# Side-chain requirements of a nanobody against a head-to-tail stopper

The target was a head-to-tail stopper protein from Actinomycetes, possibly a single domain of it. The site comprised several largely polar strand segments and their adjoining loops.

Target sequence: MIGRLYQQQVTIEPFTGEGANGALYGAAVTVRCRVQEAETYKRGRDGSADRHEVTETTTVYMPLATECPPRSRITLPSGQVGTATEVHRRAVPARMAHLEVHVV

Starting nanobody (VHH) sequence: QVQLQESGGGLVEAGGSLRLSCLGSGLISSLIWVGWFRQAPGKEREFVASIPSGGDTTNYADSVKGRFTISRDNAKNTVYLQMSSLKPEDTAVYYCAGRPSGRNLVWGQGTQVTVSS

Here is the predicted structure of the unmutated complex.
């Protein structure tokens, strides 16, 4: 279900290392992808239901060959900027091969 | 450093059309993302449309899909928002925003769009 579902785009600035003034990034690359956002409701331990803390987790599915190491900067379609925290290579089976990138 | 300036806003009757322009003082092609936001009185600024620098996939808020089209013309150093089938609820200040590589968003000063019934 992978390549056919890539109807969005993100822009990636690949993390290349640490410099004297912080993180260094390579040239930005725009890739086709699928962006999946999920809300996770958190309740206080005292059972209060009047306030919900919503934690959004964003996962970006992109072609396996994409250069997106952890700490890369990602510009989402909405213009929000996040950091790649976990990058999982899902290479098997080959027809489903993709990069799964968690963004915060 | 790119600076952005919107133009093309105004008063239009419901069902009408406007084209907004976002002109850069530096190269807009150096921006890795360009988008439009809008803010109606008493509401938070909301996303409208965007186009990335490698840009053949545009993105739209659900409320404007099928009515608005974002495009980029690098030769004119301009991003456009073509608005059609305008509704009174489209009334807002429209902002152009762009992201230079390695930097935070750059915002224009906004252009007012008013849709009368």
């Amino acid at each position: 279900m992978i390549g056919r579902l890539y109807q969005q785009q993100v822009t990636i600035e690949p993390f290349t290392g640490e410099g004297a003034n912080g993180a260094l990034y390579g040239a930005a690359v725009t890739v086709r992808c699928r962006v999946q956002e999920a809300e996770t409701y958190k309740r206080g331990r005292d059972g209060s239901a009047d306030r919900h803390e919503v934690t959004e987790t964003t996962t970006v599915y992109m072609p396996l060959a994409t250069e997106c190491p952890p700490r890369s900067r990602i510009t989402l379609p909405s213009g929000q900027v996040g950091t790649a925290t976990e990058v999982h290579r899902r290479a098997v089976p080959a027809r489903m091969a993709h990069l799964e990138v968690h963004v915060v | 450093q790119v600076q952005l300036q919107e133009s093309g806003g105004g008063l239009v009757e419901a069902g009408g059309s406007l084209r907004l322009s976002c002109l850069g003082s530096g190269l807009i092609s150096s921006l890795i993302w360009v988008g439009w936001f809008r803010q109606a009185p008493g509401k938070e600024r909301e996303f409208v449309a965007s186009i990335p620098s490698g840009g053949d996939t545009t993105n739209y808020a659900d409320s404007v899909k099928g009515r608005f089209t974002i495009s980029r013309d690098n030769a004119k150093n301009t991003v456009y928002l073509q608005m059609s089938s305008l509704k009174p609820e489209d009334t807002a200040v429209y902002y152009c925003a762009g992201r230079p590589s390695g930097r935070n968003l750059v915002w224009g000063q906004g252009t007012q769009v008013t849709v009368s019934s």

All structures and changes in binding were predicted by computation, and none was measured experimentally. Residues were numbered sequentially along each chain, not by an antibody scheme. Each trial modified the running best, and only improvements were carried forward.

## The loop contacts with the target strands

In trial 1, the CDR3 substitution S101R was predicted to destabilize the complex. The serine had hydrogen-bonded to target E13, whereas the arginine variant could not be placed reliably. Although arginine complements glutamate in charge, it may have been too long for this contact.

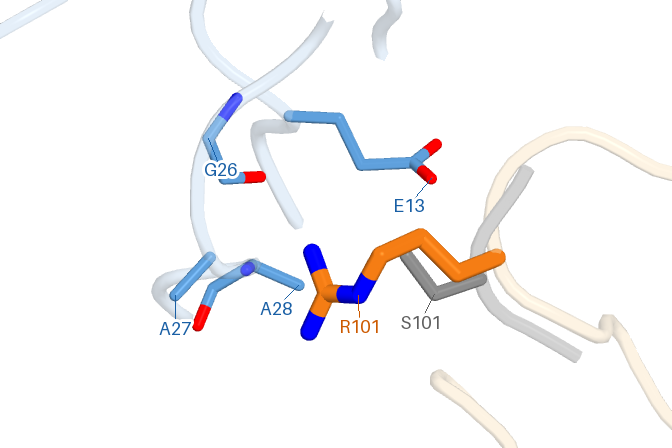
S101R laid onto the earlier pose near target E13, G26, A27 and A28, with the old side chain gray, the new one orange and target residues blue. The close-ups each come from a single predicted structure, whose polar contacts are dashed; the text follows the consensus of the predictions, so the two can differ.

Trial 2 combined V34L in CDR1 with G54Q and T57I in CDR2; it scored above the starting design and became the running best. Position 34 made no lasting target contact with either side chain. G54 had only grazed target T30, while Q54 hydrogen-bonded to the target backbone at A28 and T30. I57 gave up threonine's hydrogen bond to target R32 but kept the backbone bond to Q9, and its packing spread from target Q8 and Q9 to include Q7 and R32. This trial alone could not apportion the gain.

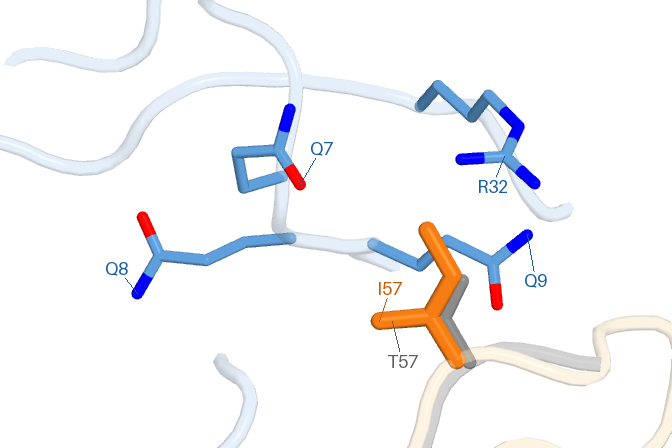
T57I beside target Q7, Q8, Q9 and R32.

## The target's 75–81 segment

In trial 3, W33Y in CDR1 lowered predicted affinity. Tryptophan had rested against target T75, P77, S78 and G79 and hydrogen-bonded to the P77 backbone. Tyrosine added a bond to the G79 backbone but no longer covered S78. Binder I32, F37 and N59 gained contacts, while D56 lost its backbone bond to target Q9 and I57 lost target Q7 and Q8. The broader indole probably seated the binder in a way that better suited CDR2.

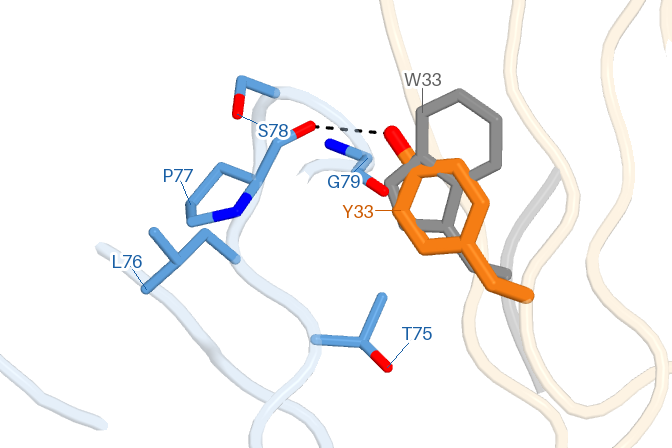
W33Y with target residues T75 through G79.

R99L, made in CDR3 in trial 4, was predicted to be strongly deleterious. Despite lying near the like charge of target R73, the arginine had formed a salt bridge with target E13, hydrogen-bonded to T75 and lain against T75 and V81. Leucine gave no dependable binding arrangement, plausibly because it lacked both the reach and the polar tip.

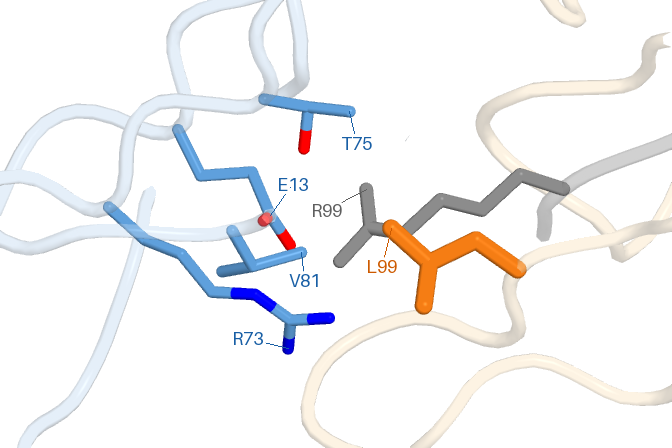
R99L among target E13, R73, T75 and V81.

## The CDR2 face

Trial 5 introduced I57F, which scored below the running best. Phenylalanine touched the same target residues as isoleucine, but neighbouring binder D56 lost its backbone hydrogen bond to target Q9. The ring thus reached no new partner and may have disturbed the local backbone fit.

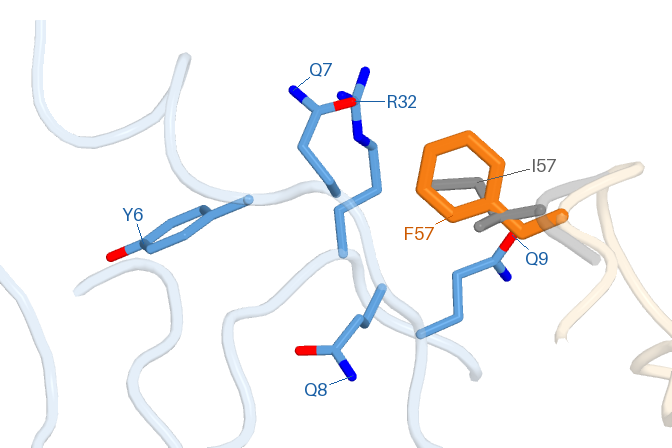
I57F alongside target Y6, Q7, Q8, Q9 and R32.

The reversion I57T in trial 6 was predicted to be deleterious. Isoleucine's packing against target Q7, Q8, Q9 and R32 gave way to an uncertain pose. Because binder L34 and Q54 remained, this comparison isolated a contribution from I57. With trial 5, it suggested that a medium-sized aliphatic group best fitted the methylene portions of these long polar side chains.

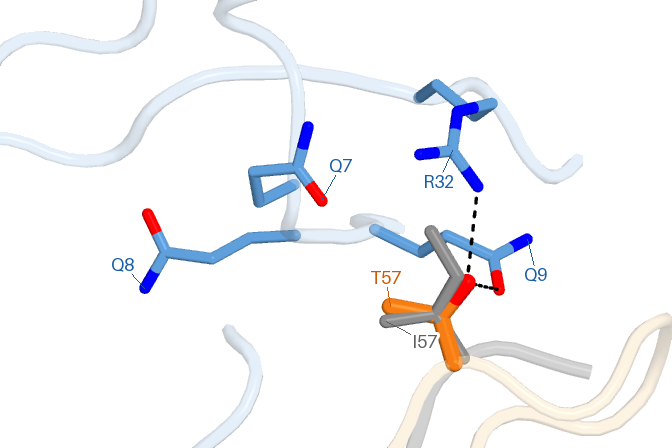
I57T with target Q7, Q8, Q9 and R32.

In trial 7, S50I was predicted to destabilize the complex. Serine had hydrogen-bonded to the backbone of target P77. With isoleucine the binder adopted a different pose, in which position 50 only brushed target T11 and A28. The original arrangement apparently depended on a small hydroxyl-bearing residue here.

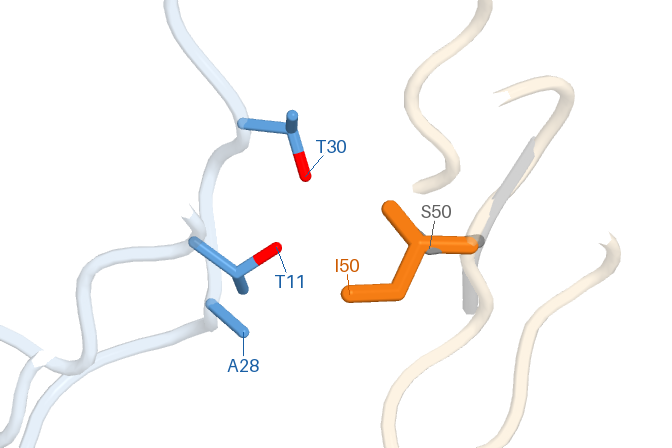
S50I near target T11, A28 and T30, with the old binder laid onto the new pose.

## CDR1 and CDR3 around target E13 and R73

Trial 8 made the CDR1 substitution I32L, which raised predicted affinity and was retained. In the running best, isoleucine had lain against target T11; leucine reached E13 as well, although binder G102 lost its backbone hydrogen bond to that glutamate. Moving the branch point outward may have improved the fit over this strand.

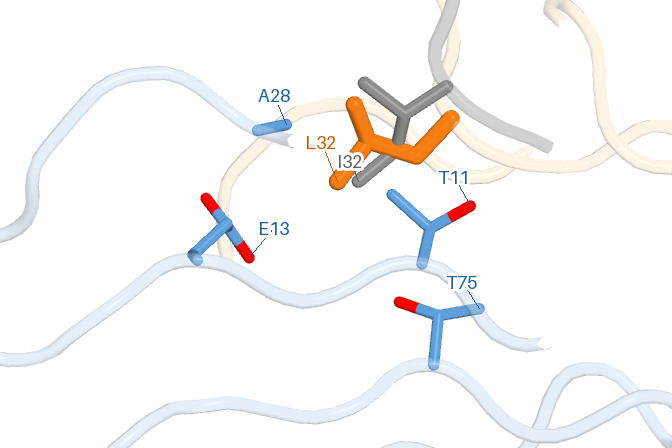
I32L near target T11, E13, A28 and T75.

R103K in CDR3, tested in trial 9, was predicted to be beneficial and joined the running best. Arginine had leaned on target V81, whereas lysine had no persistent partner on the target. The contacts did not explain the improvement.

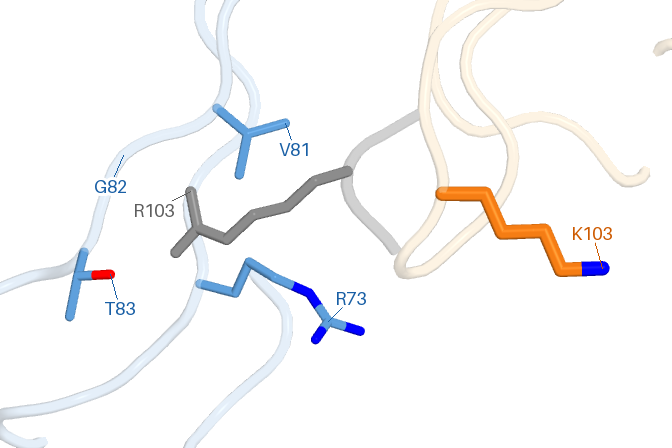
R103K with target R73, V81, G82 and T83.

Trial 10 repeated R99L in this new background, where it scored far below the running best. By then the arginine lay against target T75 and V81 and hydrogen-bonded to the G79 backbone, without its earlier salt bridge. Leucine again left the pose unresolved, implying that the value of R99 went beyond pairing with target E13.

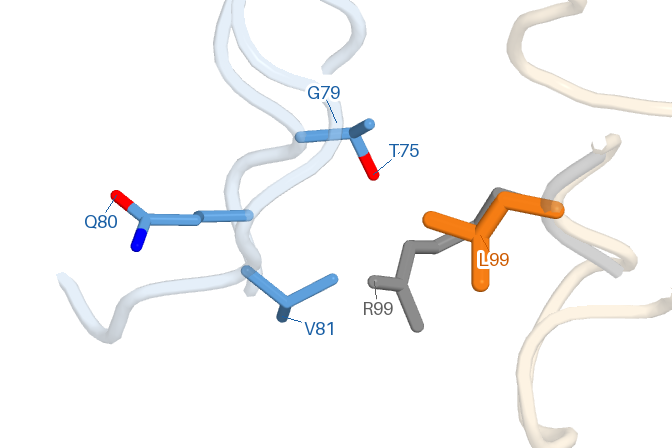
R99L laid onto the earlier pose beside target T75, G79, Q80 and V81.

With S101Y in trial 11, predicted affinity was much lower. Serine had been hydrogen-bonding to both target E13 and R73, and no reliable complex emerged with tyrosine. A hydroxyl at the end of a bulky ring presumably could not occupy the same place.

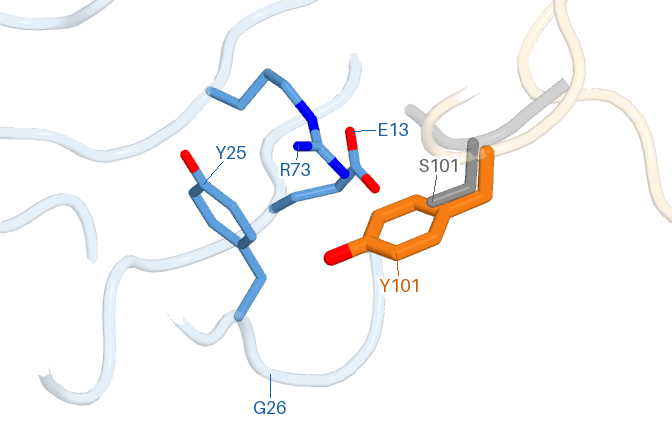
S101Y laid onto the earlier pose near target E13, Y25, G26 and R73.

## The surfaces around target Q9 and E13

Trial 12 combined L34M, D56G and S101E, which together were predicted to destabilize the complex severely. L34 had lacked a stable target contact, D56 had made a backbone hydrogen bond to target Q9, and S101 had bridged target E13 and R73. The variant's placement was uncertain. Glutamate might have been repelled by E13, or glycine might have loosened CDR2, but no single substitution could be blamed.

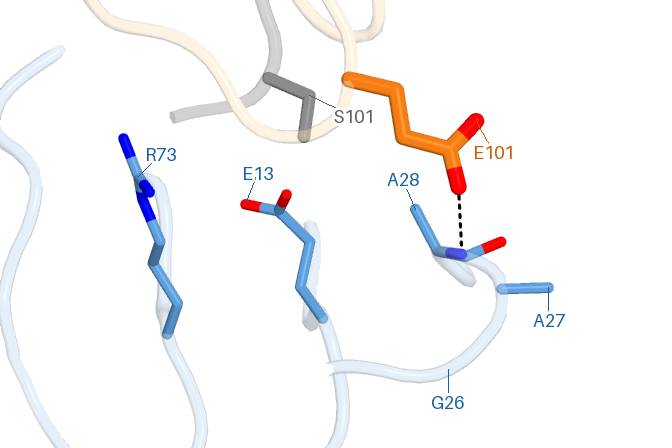
S101E with target E13, G26, A27, A28 and R73.

In trial 13, G55D in CDR2 scored far below the running best. Glycine had made only glancing contact with target Q9 and T30, yet the aspartate variant could not be positioned with confidence. The loop may have needed glycine's backbone freedom, or lacked room for a charged side chain.

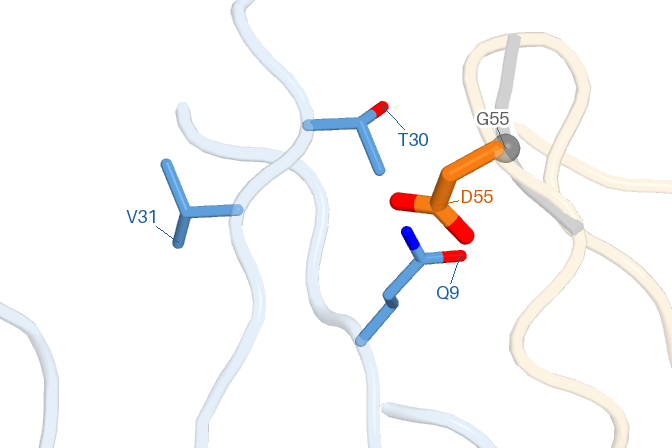
G55D laid onto the earlier pose beside target Q9, T30 and V31.

D56F, in trial 14, was predicted to be highly deleterious. Aspartate had bonded to target Q9 through the backbone, which phenylalanine could in principle also do, but no trustworthy pose was obtained. The short polar side chain may have helped maintain the loop's shape.

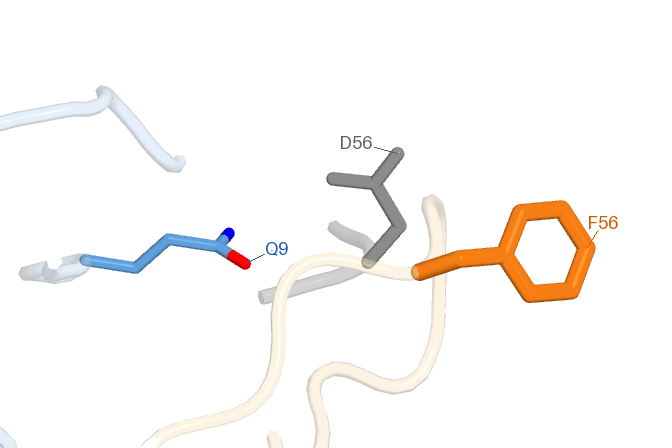
D56F next to target Q9.

Trial 15 tested S101G in CDR3, and predicted affinity fell sharply. The hydrogen bonds to target E13 and R73 dwindled to marginal contact, and binder W33 lost a bond to the backbone of target L76. Since glycine added no bulk, crowding alone could not account for this position's sensitivity; serine's hydroxyl appeared to matter in itself.

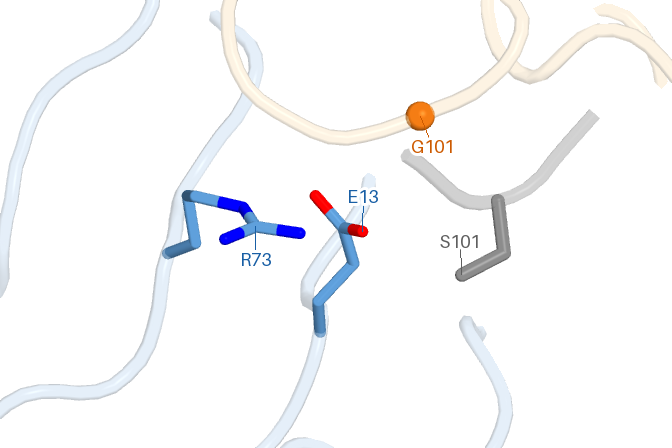
S101G with target E13 and R73.

In trial 16, the CDR2 substitution P52F was predicted to stabilize the complex and was kept. Proline had contacted target Q9 and T30. Phenylalanine retained both and extended to target V10, T11, T75, L76 and P77. Binder D56 gained a further hydrogen bond to target Q9, while W33 lost its bond to the target L76 backbone and R99 its packing against target T75. The ring probably filled space between the strand segments that proline had left open, outweighing those losses.

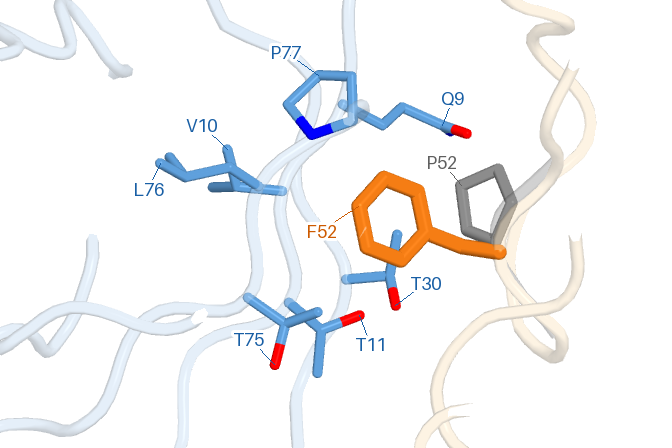
P52F among target Q9, V10, T11, T30, T75, L76 and P77.

## The interface as a whole

The best design overall came from trial 16. It carried I32L, V34L, P52F, G54Q, T57I and R103K, and its predicted affinity was far higher than that of the starting nanobody.

Final sequence: QVQLQESGGGLVEAGGSLRLSCLGSGLISSLLWLGWFRQAPGKEREFVASIFSQGDITNYADSVKGRFTISRDNAKNTVYLQMSSLKPEDTAVYYCAGRPSGKNLVWGQGTQVTVSS

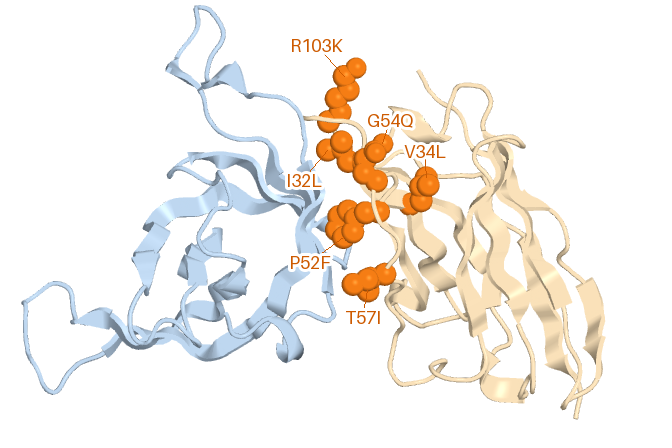
The final complex, with the target pale blue, the binder pale orange and side chains that differ from the start as orange spheres.

The predictions favored well-fitted hydrophobic side chains on this largely polar surface. These were F52 spanning the target's strands, W33 over target T75 and the P77–G79 loop, I57 against target Q7–Q9 and R32, and L32 on target T11. Around them, the predictions favored precisely placed polar groups: S50 at the target P77 backbone, S101 between target E13 and R73, and the long R99 reaching target G79 and V81. Lysine was preferred at position 103 for no evident structural reason, and L34 and Q54 were never assessed alone.

The changes predicted to be worth avoiding were bulk in place of either serine, loss of the hydroxyl at 101, leucine at 99, tyrosine at 33, threonine or phenylalanine at 57, and the tested replacements of the binder's G55–D56 pair.